# Single-residue variants of a nanobody modelled against a DUF2533 protein

The target was a DUF2533 domain-containing protein from Paenibacillus.

Target sequence: MNVHEAITNHTRKQNAHLERFLELENEREAAIEEAIALCIAGEPFSVDAINAATDRINRHARNGISPTRVHVTPDMVREAARKKLK

Starting nanobody, numbered sequentially along the chain: DVQLVESGGGLVQPGGSLRLSCAASGFTSSIDAMGWFRQAPGKEREFIGSIDVGSGSTFYAVSEKGRFTISRDNSKNTLYLQMNSLRPEDTAVYYCAAIDWASRGLYDYWGQGTLVTVSS

Folding the sequences together gives this model.
Amino acid sequence: MNVHEAITNHTRKQNAHLERFLELENEREAAIEEAIALCIAGEPFSVDAINAATDRINRHARNGISPTRVHVTPDMVREAARKKLK
Amino acid sequence: DVQLVESGGGLVQPGGSLRLSCAASGFTSSIDAMGWFRQAPGKEREFIGSIDVGSGSTFYAVSEKGRFTISRDNSKNTLYLQMNSLRPEDTAVYYCAAIDWASRGLYDYWGQGTLVTVSS
């Protein structure tokens, strides 16, 4: 393996890791959007889907360099819903 | 809401060092990451680097060239930027910023900035 090939393989591996993170983040963002919409509508909501996605993101971060996300409480969703209604 | 207040800016000689602080207050448990930016006169705002709150991992822009170190004190909700080997081109207003849990990875909270002047 020459030097150029070694650099390209490292870059490819890190790019794939970040691409997977973006997929997981999109899943989490969809769960957040749904929970906030229910909260705005005055309907029952849960943070379970958000936190399941959060757990997947955080487990992924154990295998490489990518961001982690905080776990979400119902109060955080209520605060975010209040901000959107203003 | 979260408030960010930078401090520690000032006049420093070339080759010197300076440590900036950013105190975070308010609903800080909702913050995913914090970062440093700077804006020199007549230039666009430039990303310096960030720290992931959950893991403590730091990420630096290529332009910082190993002279700057980001750290965070969880017990005081304070972000630091240690700047070494300062040069006149580091003269800028330095901003602290934070990514909220619901911001889709975007910096939603910003401080007012602290001025760093590097001059003999």

All structures were predicted, and each outcome came from comparing computed interfaces rather than from measurement.

## 1. p.Phe27Tyr

Phe27, in the nanobody's CDR1, rested against target Met76. Changing it to tyrosine left predicted affinity about the same, and the starting design remained the baseline. Tyr27 also lay against Met76, suggesting that the aromatic ring supplied the contact and the hydroxyl added little.

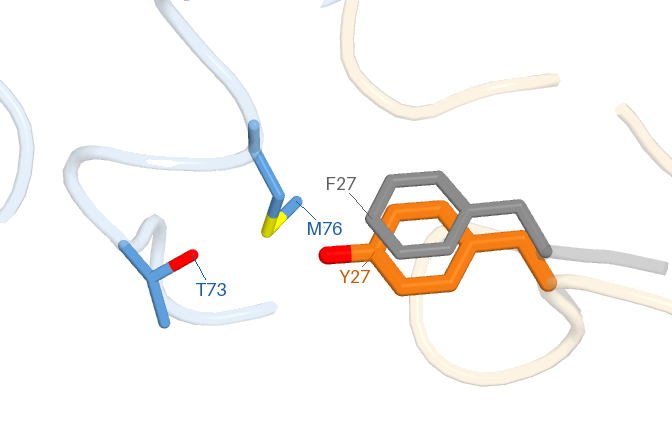
The p.Phe27Tyr change, with the old side chain in gray, the new one in orange, and target Thr73 and Met76 in blue. Only one of the repeated predictions is pictured each time, with dashes for its possible hydrogen bonds; the text follows the consensus of the predictions, so the two can differ.

## 2. p.Gly105Trp

Tryptophan replaced Gly105, a CDR3 residue with no consistent target contact. The modelled interface deteriorated sharply, and the nanobody could no longer be placed reliably. The bulky indole may have lacked room, or the loop may have needed glycine's flexibility.

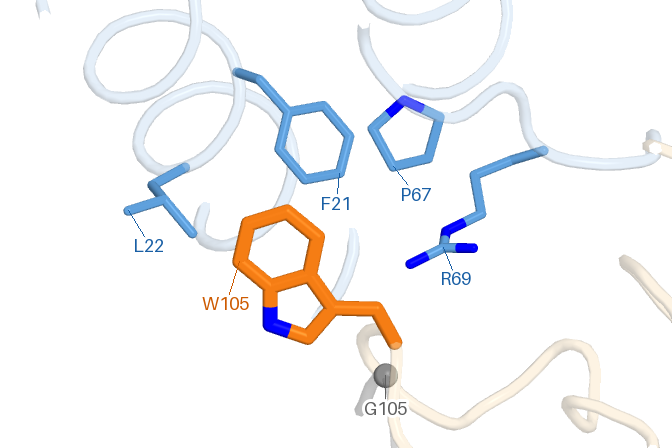
The p.Gly105Trp change with target Phe21, Leu22, Pro67 and Arg69.

## 3. p.Trp101Tyr

Trp101 in CDR3 packed against target Ile32, Val72, Met76 and Val77, while its backbone hydrogen-bonded to Arg28. Tyrosine here was strongly disfavored by the calculation and gave no dependable binding pose. Its smaller ring and polar hydroxyl probably suited this hydrophobic patch less well than the broad indole.

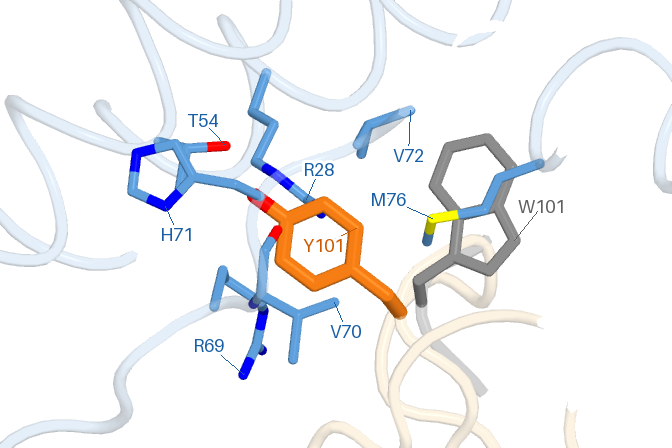
The p.Trp101Tyr variant overlaid on the baseline pose, with target residues including Arg28, Val72 and Met76.

## 4. p.Gly54Ser

Gly54 in CDR2, which only grazed target Thr68, was changed to serine. Predicted affinity fell, and the nanobody's placement became uncertain. With so little direct contact to lose, the cost may have come from disturbing a turn that glycine adopts more easily than other residues.

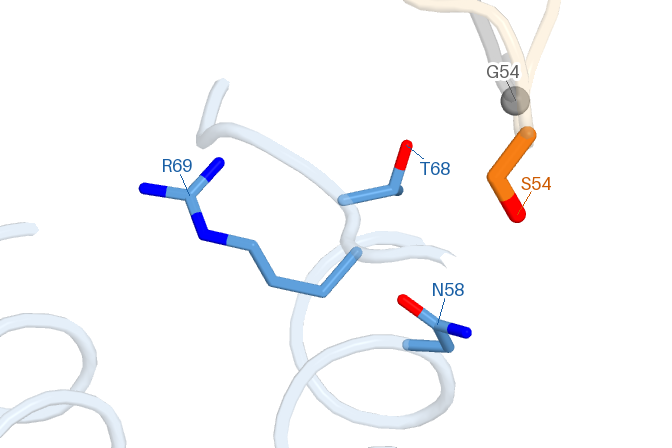
The p.Gly54Ser change beside target Asn58, Thr68 and Arg69.

## 5. p.Ser55Phe

The neighboring CDR2 residue, Ser55, also made only marginal contact with target Thr68. With phenylalanine in its place, the modelled interaction became much weaker and no reliable arrangement emerged. A large nonpolar ring was perhaps hard to accommodate where a small polar group had been.

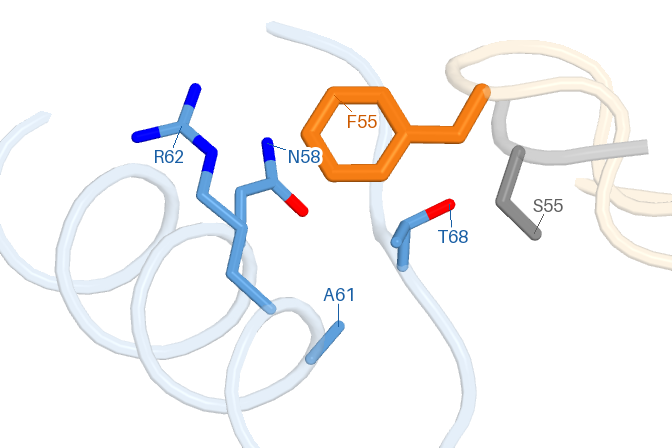
The p.Ser55Phe change with target Asn58, Ala61, Arg62 and Thr68.

## 6. p.Gly54Met

This variant put methionine at CDR2 position 54, where glycine brushed target Thr68. The modelled interface deteriorated, leaving the pose unresolved. Small, polar serine and long, nonpolar methionine had fared alike, which pointed to the loss of glycine itself as the likely cause.

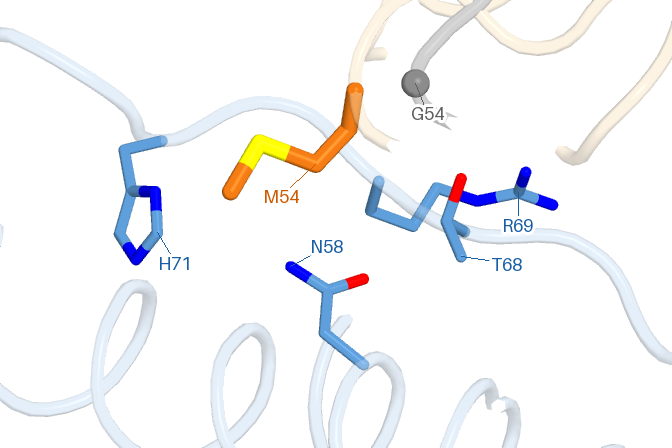
The p.Gly54Met change near target Asn58, Thr68, Arg69 and His71.

## 7. p.Asp32Tyr

Asp32 in CDR1 lay against target Arg69, formed a salt bridge with it and hydrogen-bonded to the backbone of Val70. Predicted affinity fell steeply when tyrosine took its place, and no trustworthy pose remained. The neutral ring could not preserve the charge pairing and was probably too long to reproduce the backbone bond.

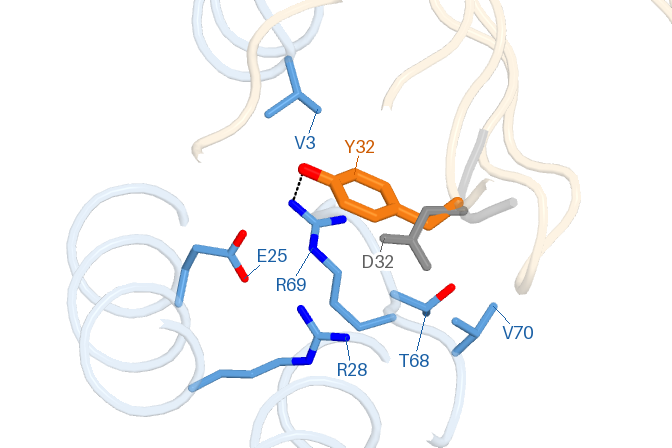
The p.Asp32Tyr change among target residues including Arg28, Arg69 and Val70.

## 8. p.Ala102Arg

Arginine replaced Ala102, a CDR3 residue with no consistent target contact. The modelled interface improved greatly, and this variant became the baseline. Arg102 formed salt bridges with target Glu29 and Glu33 and packed against Ile32 and Ala80, although nanobody Trp101 lost its contact with target Val77. Arginine seemed to suit this helical surface in two ways: its aliphatic stem covered nonpolar residues, and its positive tip reached glutamates a helical turn apart.

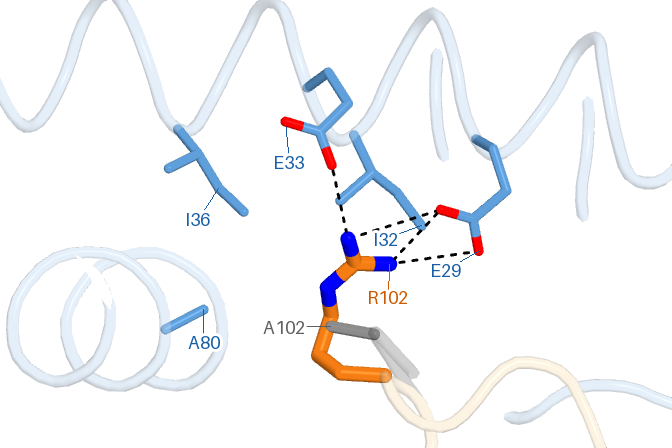
The p.Ala102Arg change with target Glu29, Ile32, Glu33, Ile36 and Ala80.

## 9. p.Arg102Asp

The new Arg102, paired with target Glu29 and Glu33 and lying on Ile32 and Ala80, was changed to aspartate. The calculation strongly disfavored this charge reversal. Asp102 only skimmed Ile32, Ile36 and Ala80, the pose shifted, and nanobody framework residue Asp1 lost its salt bridge to target Lys83. Besides forfeiting arginine's ion pairs, the short acidic side chain was probably repelled by the glutamates.

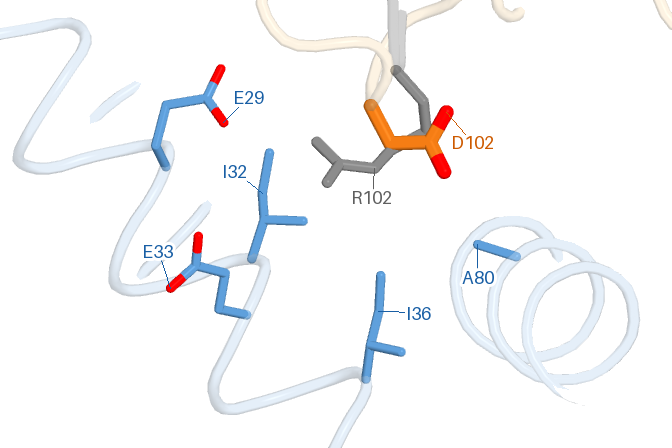
The p.Arg102Asp change beside target Glu29, Ile32, Glu33, Ile36 and Ala80.

## 10. p.Gly54Asp

On the Arg102 baseline, aspartate replaced CDR2 Gly54, which lightly touched target Thr68. The modelled interaction got far weaker, with no well-defined pose. This again fitted a need for glycine in the loop, and a charge close to the interface may have added a desolvation cost.

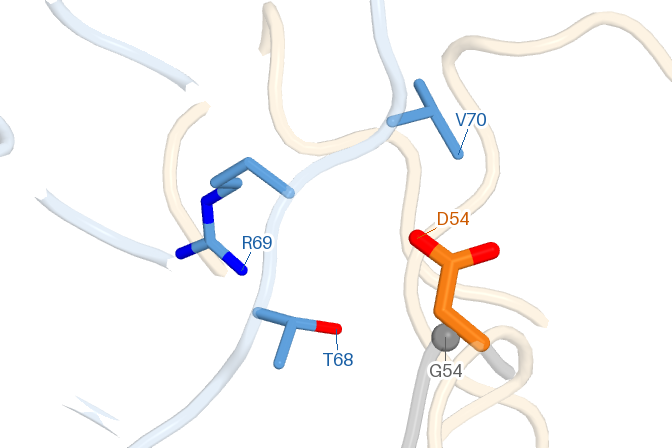
The p.Gly54Asp variant superimposed on the baseline pose, with target Thr68, Arg69 and Val70.

## 11. p.Trp101Phe

In the baseline, CDR3 Trp101 sat against target Ile32, Val72 and Met76. Changing it to phenylalanine caused a large fall in predicted affinity. Phe101 kept those contacts and added Ala80, but the nanobody moved. Its Phe27 now touched target Glu79, its Asp32 formed a salt bridge with Arg28, and its Ser55 hydrogen-bonded to Thr68. Meanwhile, nanobody Arg102 lost its bridges to Glu29 and Glu33 and its packing on Ile32. The smaller ring apparently settled into the patch at Arg102's expense, a loss the new contacts did not offset.

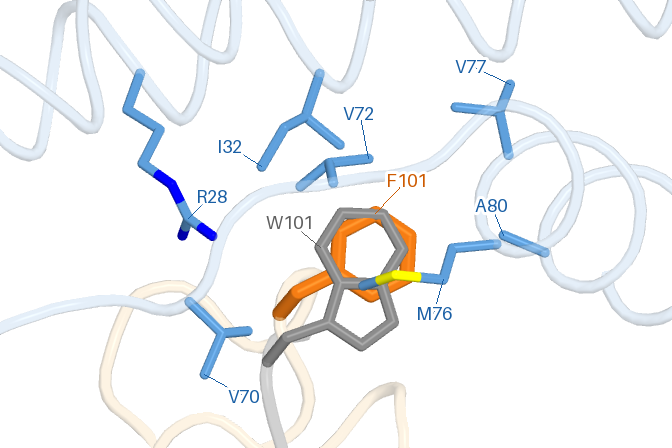
The p.Trp101Phe change among target residues including Ile32, Val72, Met76 and Ala80.

## 12. p.Trp101Ile

Isoleucine was next substituted for the same tryptophan, which covered target Ile32, Val72 and Met76. The modelled interface deteriorated severely, and the binding geometry was uncertain. Together with tyrosine and phenylalanine, this suggested that neither aromatic nor hydrophobic character sufficed without the indole's size and shape.

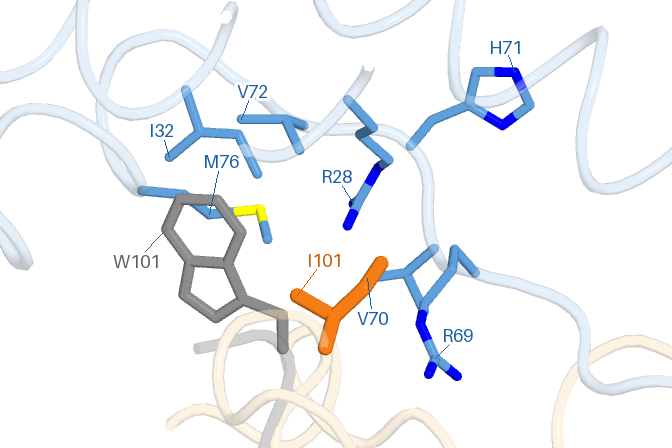
The p.Trp101Ile variant overlaid on the baseline pose, with target residues including Ile32, Val72 and Met76.

## 13. p.Arg102Thr

Threonine replaced CDR3 Arg102, which bridged target Glu29 and Glu33 and contacted Ile32 and Ala80. Predicted affinity dropped sharply, and the nanobody had no reliable placement. Because threonine is short and neutral, losing arginine's reach and charge appeared costly even without introducing repulsion.

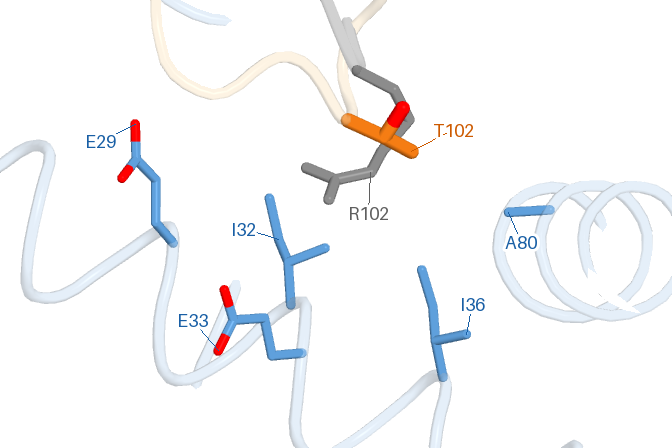
The p.Arg102Thr change near target Glu29, Ile32, Glu33, Ile36 and Ala80.

## 14. p.Asp52Leu

Asp52 in CDR2 hydrogen-bonded to both the backbone and the side chain of target Thr68. Leucine at this position was heavily disfavored by the calculation and yielded no dependable pose. Leucine branches much like aspartate but its side chain cannot accept hydrogen bonds, so the missing polar contacts were the likely cause.

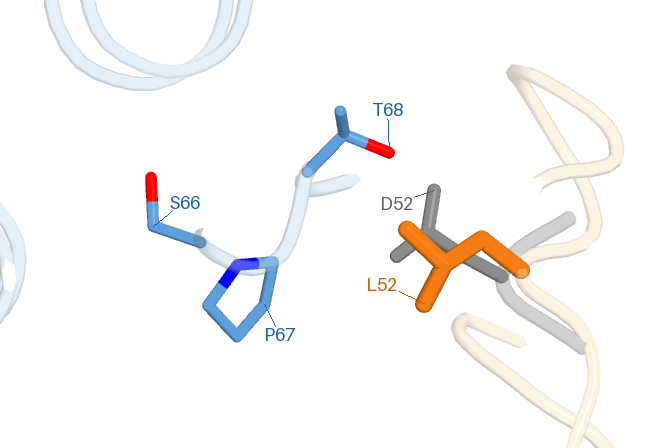
The p.Asp52Leu variant superimposed on the baseline pose, with target Ser66, Pro67 and Thr68.

## 15. p.Arg102Gly

Glycine at CDR3 position 102 removed the side chain that engaged target Glu29, Glu33, Ile32 and Ala80. The modelled interaction weakened greatly, and the pose was left undetermined. As with aspartate and threonine, the loss of salt bridges and packing probably accounted for this, and glycine may also have loosened the loop.

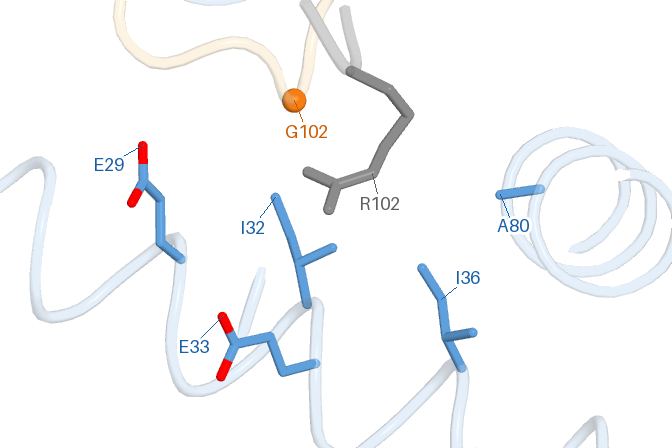
The p.Arg102Gly change with target Glu29, Ile32, Glu33, Ile36 and Ala80.

## 16. p.Asp100Gly

Asp100 in CDR3, which had no persistent contact with the target, was changed to glycine. Predicted affinity rose, and the change joined Arg102 in the baseline. Gly100 made no persistent contact either, so direct interactions did not explain the gain. Glycine may have helped the loop position Trp101 and Arg102, or removing a negative charge may have eased the approach to an acidic surface.

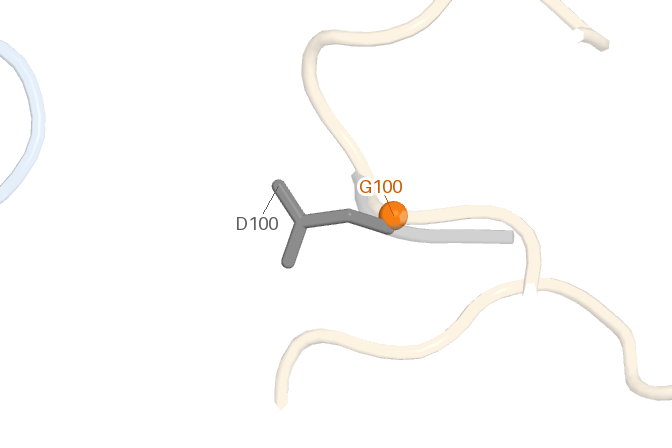
The p.Asp100Gly change, with no target residue near enough to be drawn.

## 17. p.Asp52Thr

Threonine replaced CDR2 Asp52, which in this baseline packed against target Thr68 and hydrogen-bonded to its backbone and side chain. The modelled interface deteriorated markedly, and the baseline was kept. Thr52 made only glancing contact with Thr68. Elsewhere, the backbones of nanobody Trp101 and Ser103 gained hydrogen bonds to target Arg28 and Arg69, respectively, while Trp101 lost contact with Ala80. Since polar threonine and nonpolar leucine both fared poorly, the site probably required the carboxylate's reach and geometry.

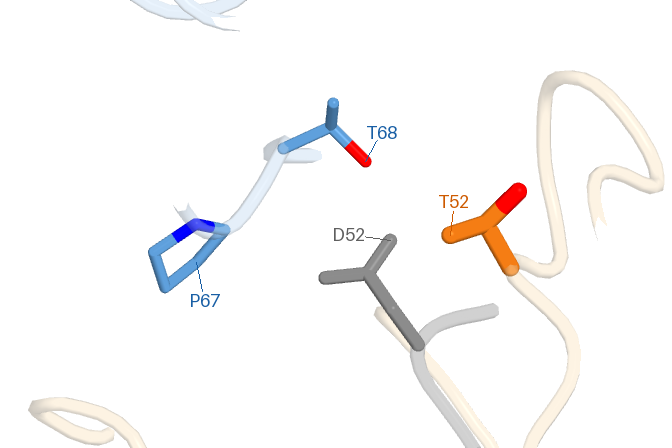
The p.Asp52Thr change beside target Pro67 and Thr68.

## Best design and predicted preferences of the target

The best design was p.Asp100Gly/p.Ala102Arg. Its interface was modelled with confidence, and its predicted affinity was far above that of the start.

Final sequence: DVQLVESGGGLVQPGGSLRLSCAASGFTSSIDAMGWFRQAPGKEREFIGSIDVGSGSTFYAVSEKGRFTISRDNSKNTLYLQMNSLRPEDTAVYYCAAIGWRSRGLYDYWGQGTLVTVSS

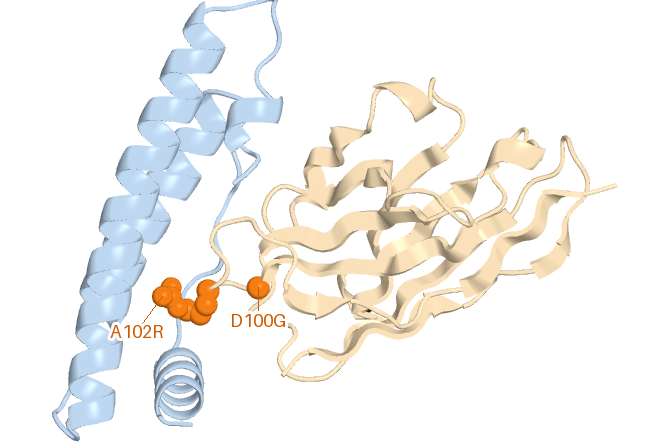
The whole final complex, with the target in pale blue, the nanobody in pale orange and the side chains that differ from the start as orange spheres.

The predictions favored a CDR3 that paired a broad hydrophobic residue with a long cationic one. In the final model, Trp101 covered target Ile32, Val72, Met76 and Ala80, while Arg102 bridged Glu29 and Glu33. Against the target's loop they favored aspartates, with nanobody Asp32 engaging Arg69 and the Val70 backbone, and Asp52 engaging Thr68.

Around this core, phenylalanine and tyrosine served about equally at nanobody position 27, against target Met76. Nanobody Asp1 paired with target Lys83 despite the nearby like charge of Glu79, and nanobody Arg104 contacted target Asn26 and Glu29, but neither position was varied. Where the nanobody made little direct contact, the calculation preferred small residues among those tried: glycine at 54, 100 and 105, and serine at 55.

The predictions argued against smaller side chains at nanobody position 101, short or acidic ones at 102, loss of the carboxylate at 32 or 52, replacement of Gly54, and bulky aromatic rings at 55 or 105.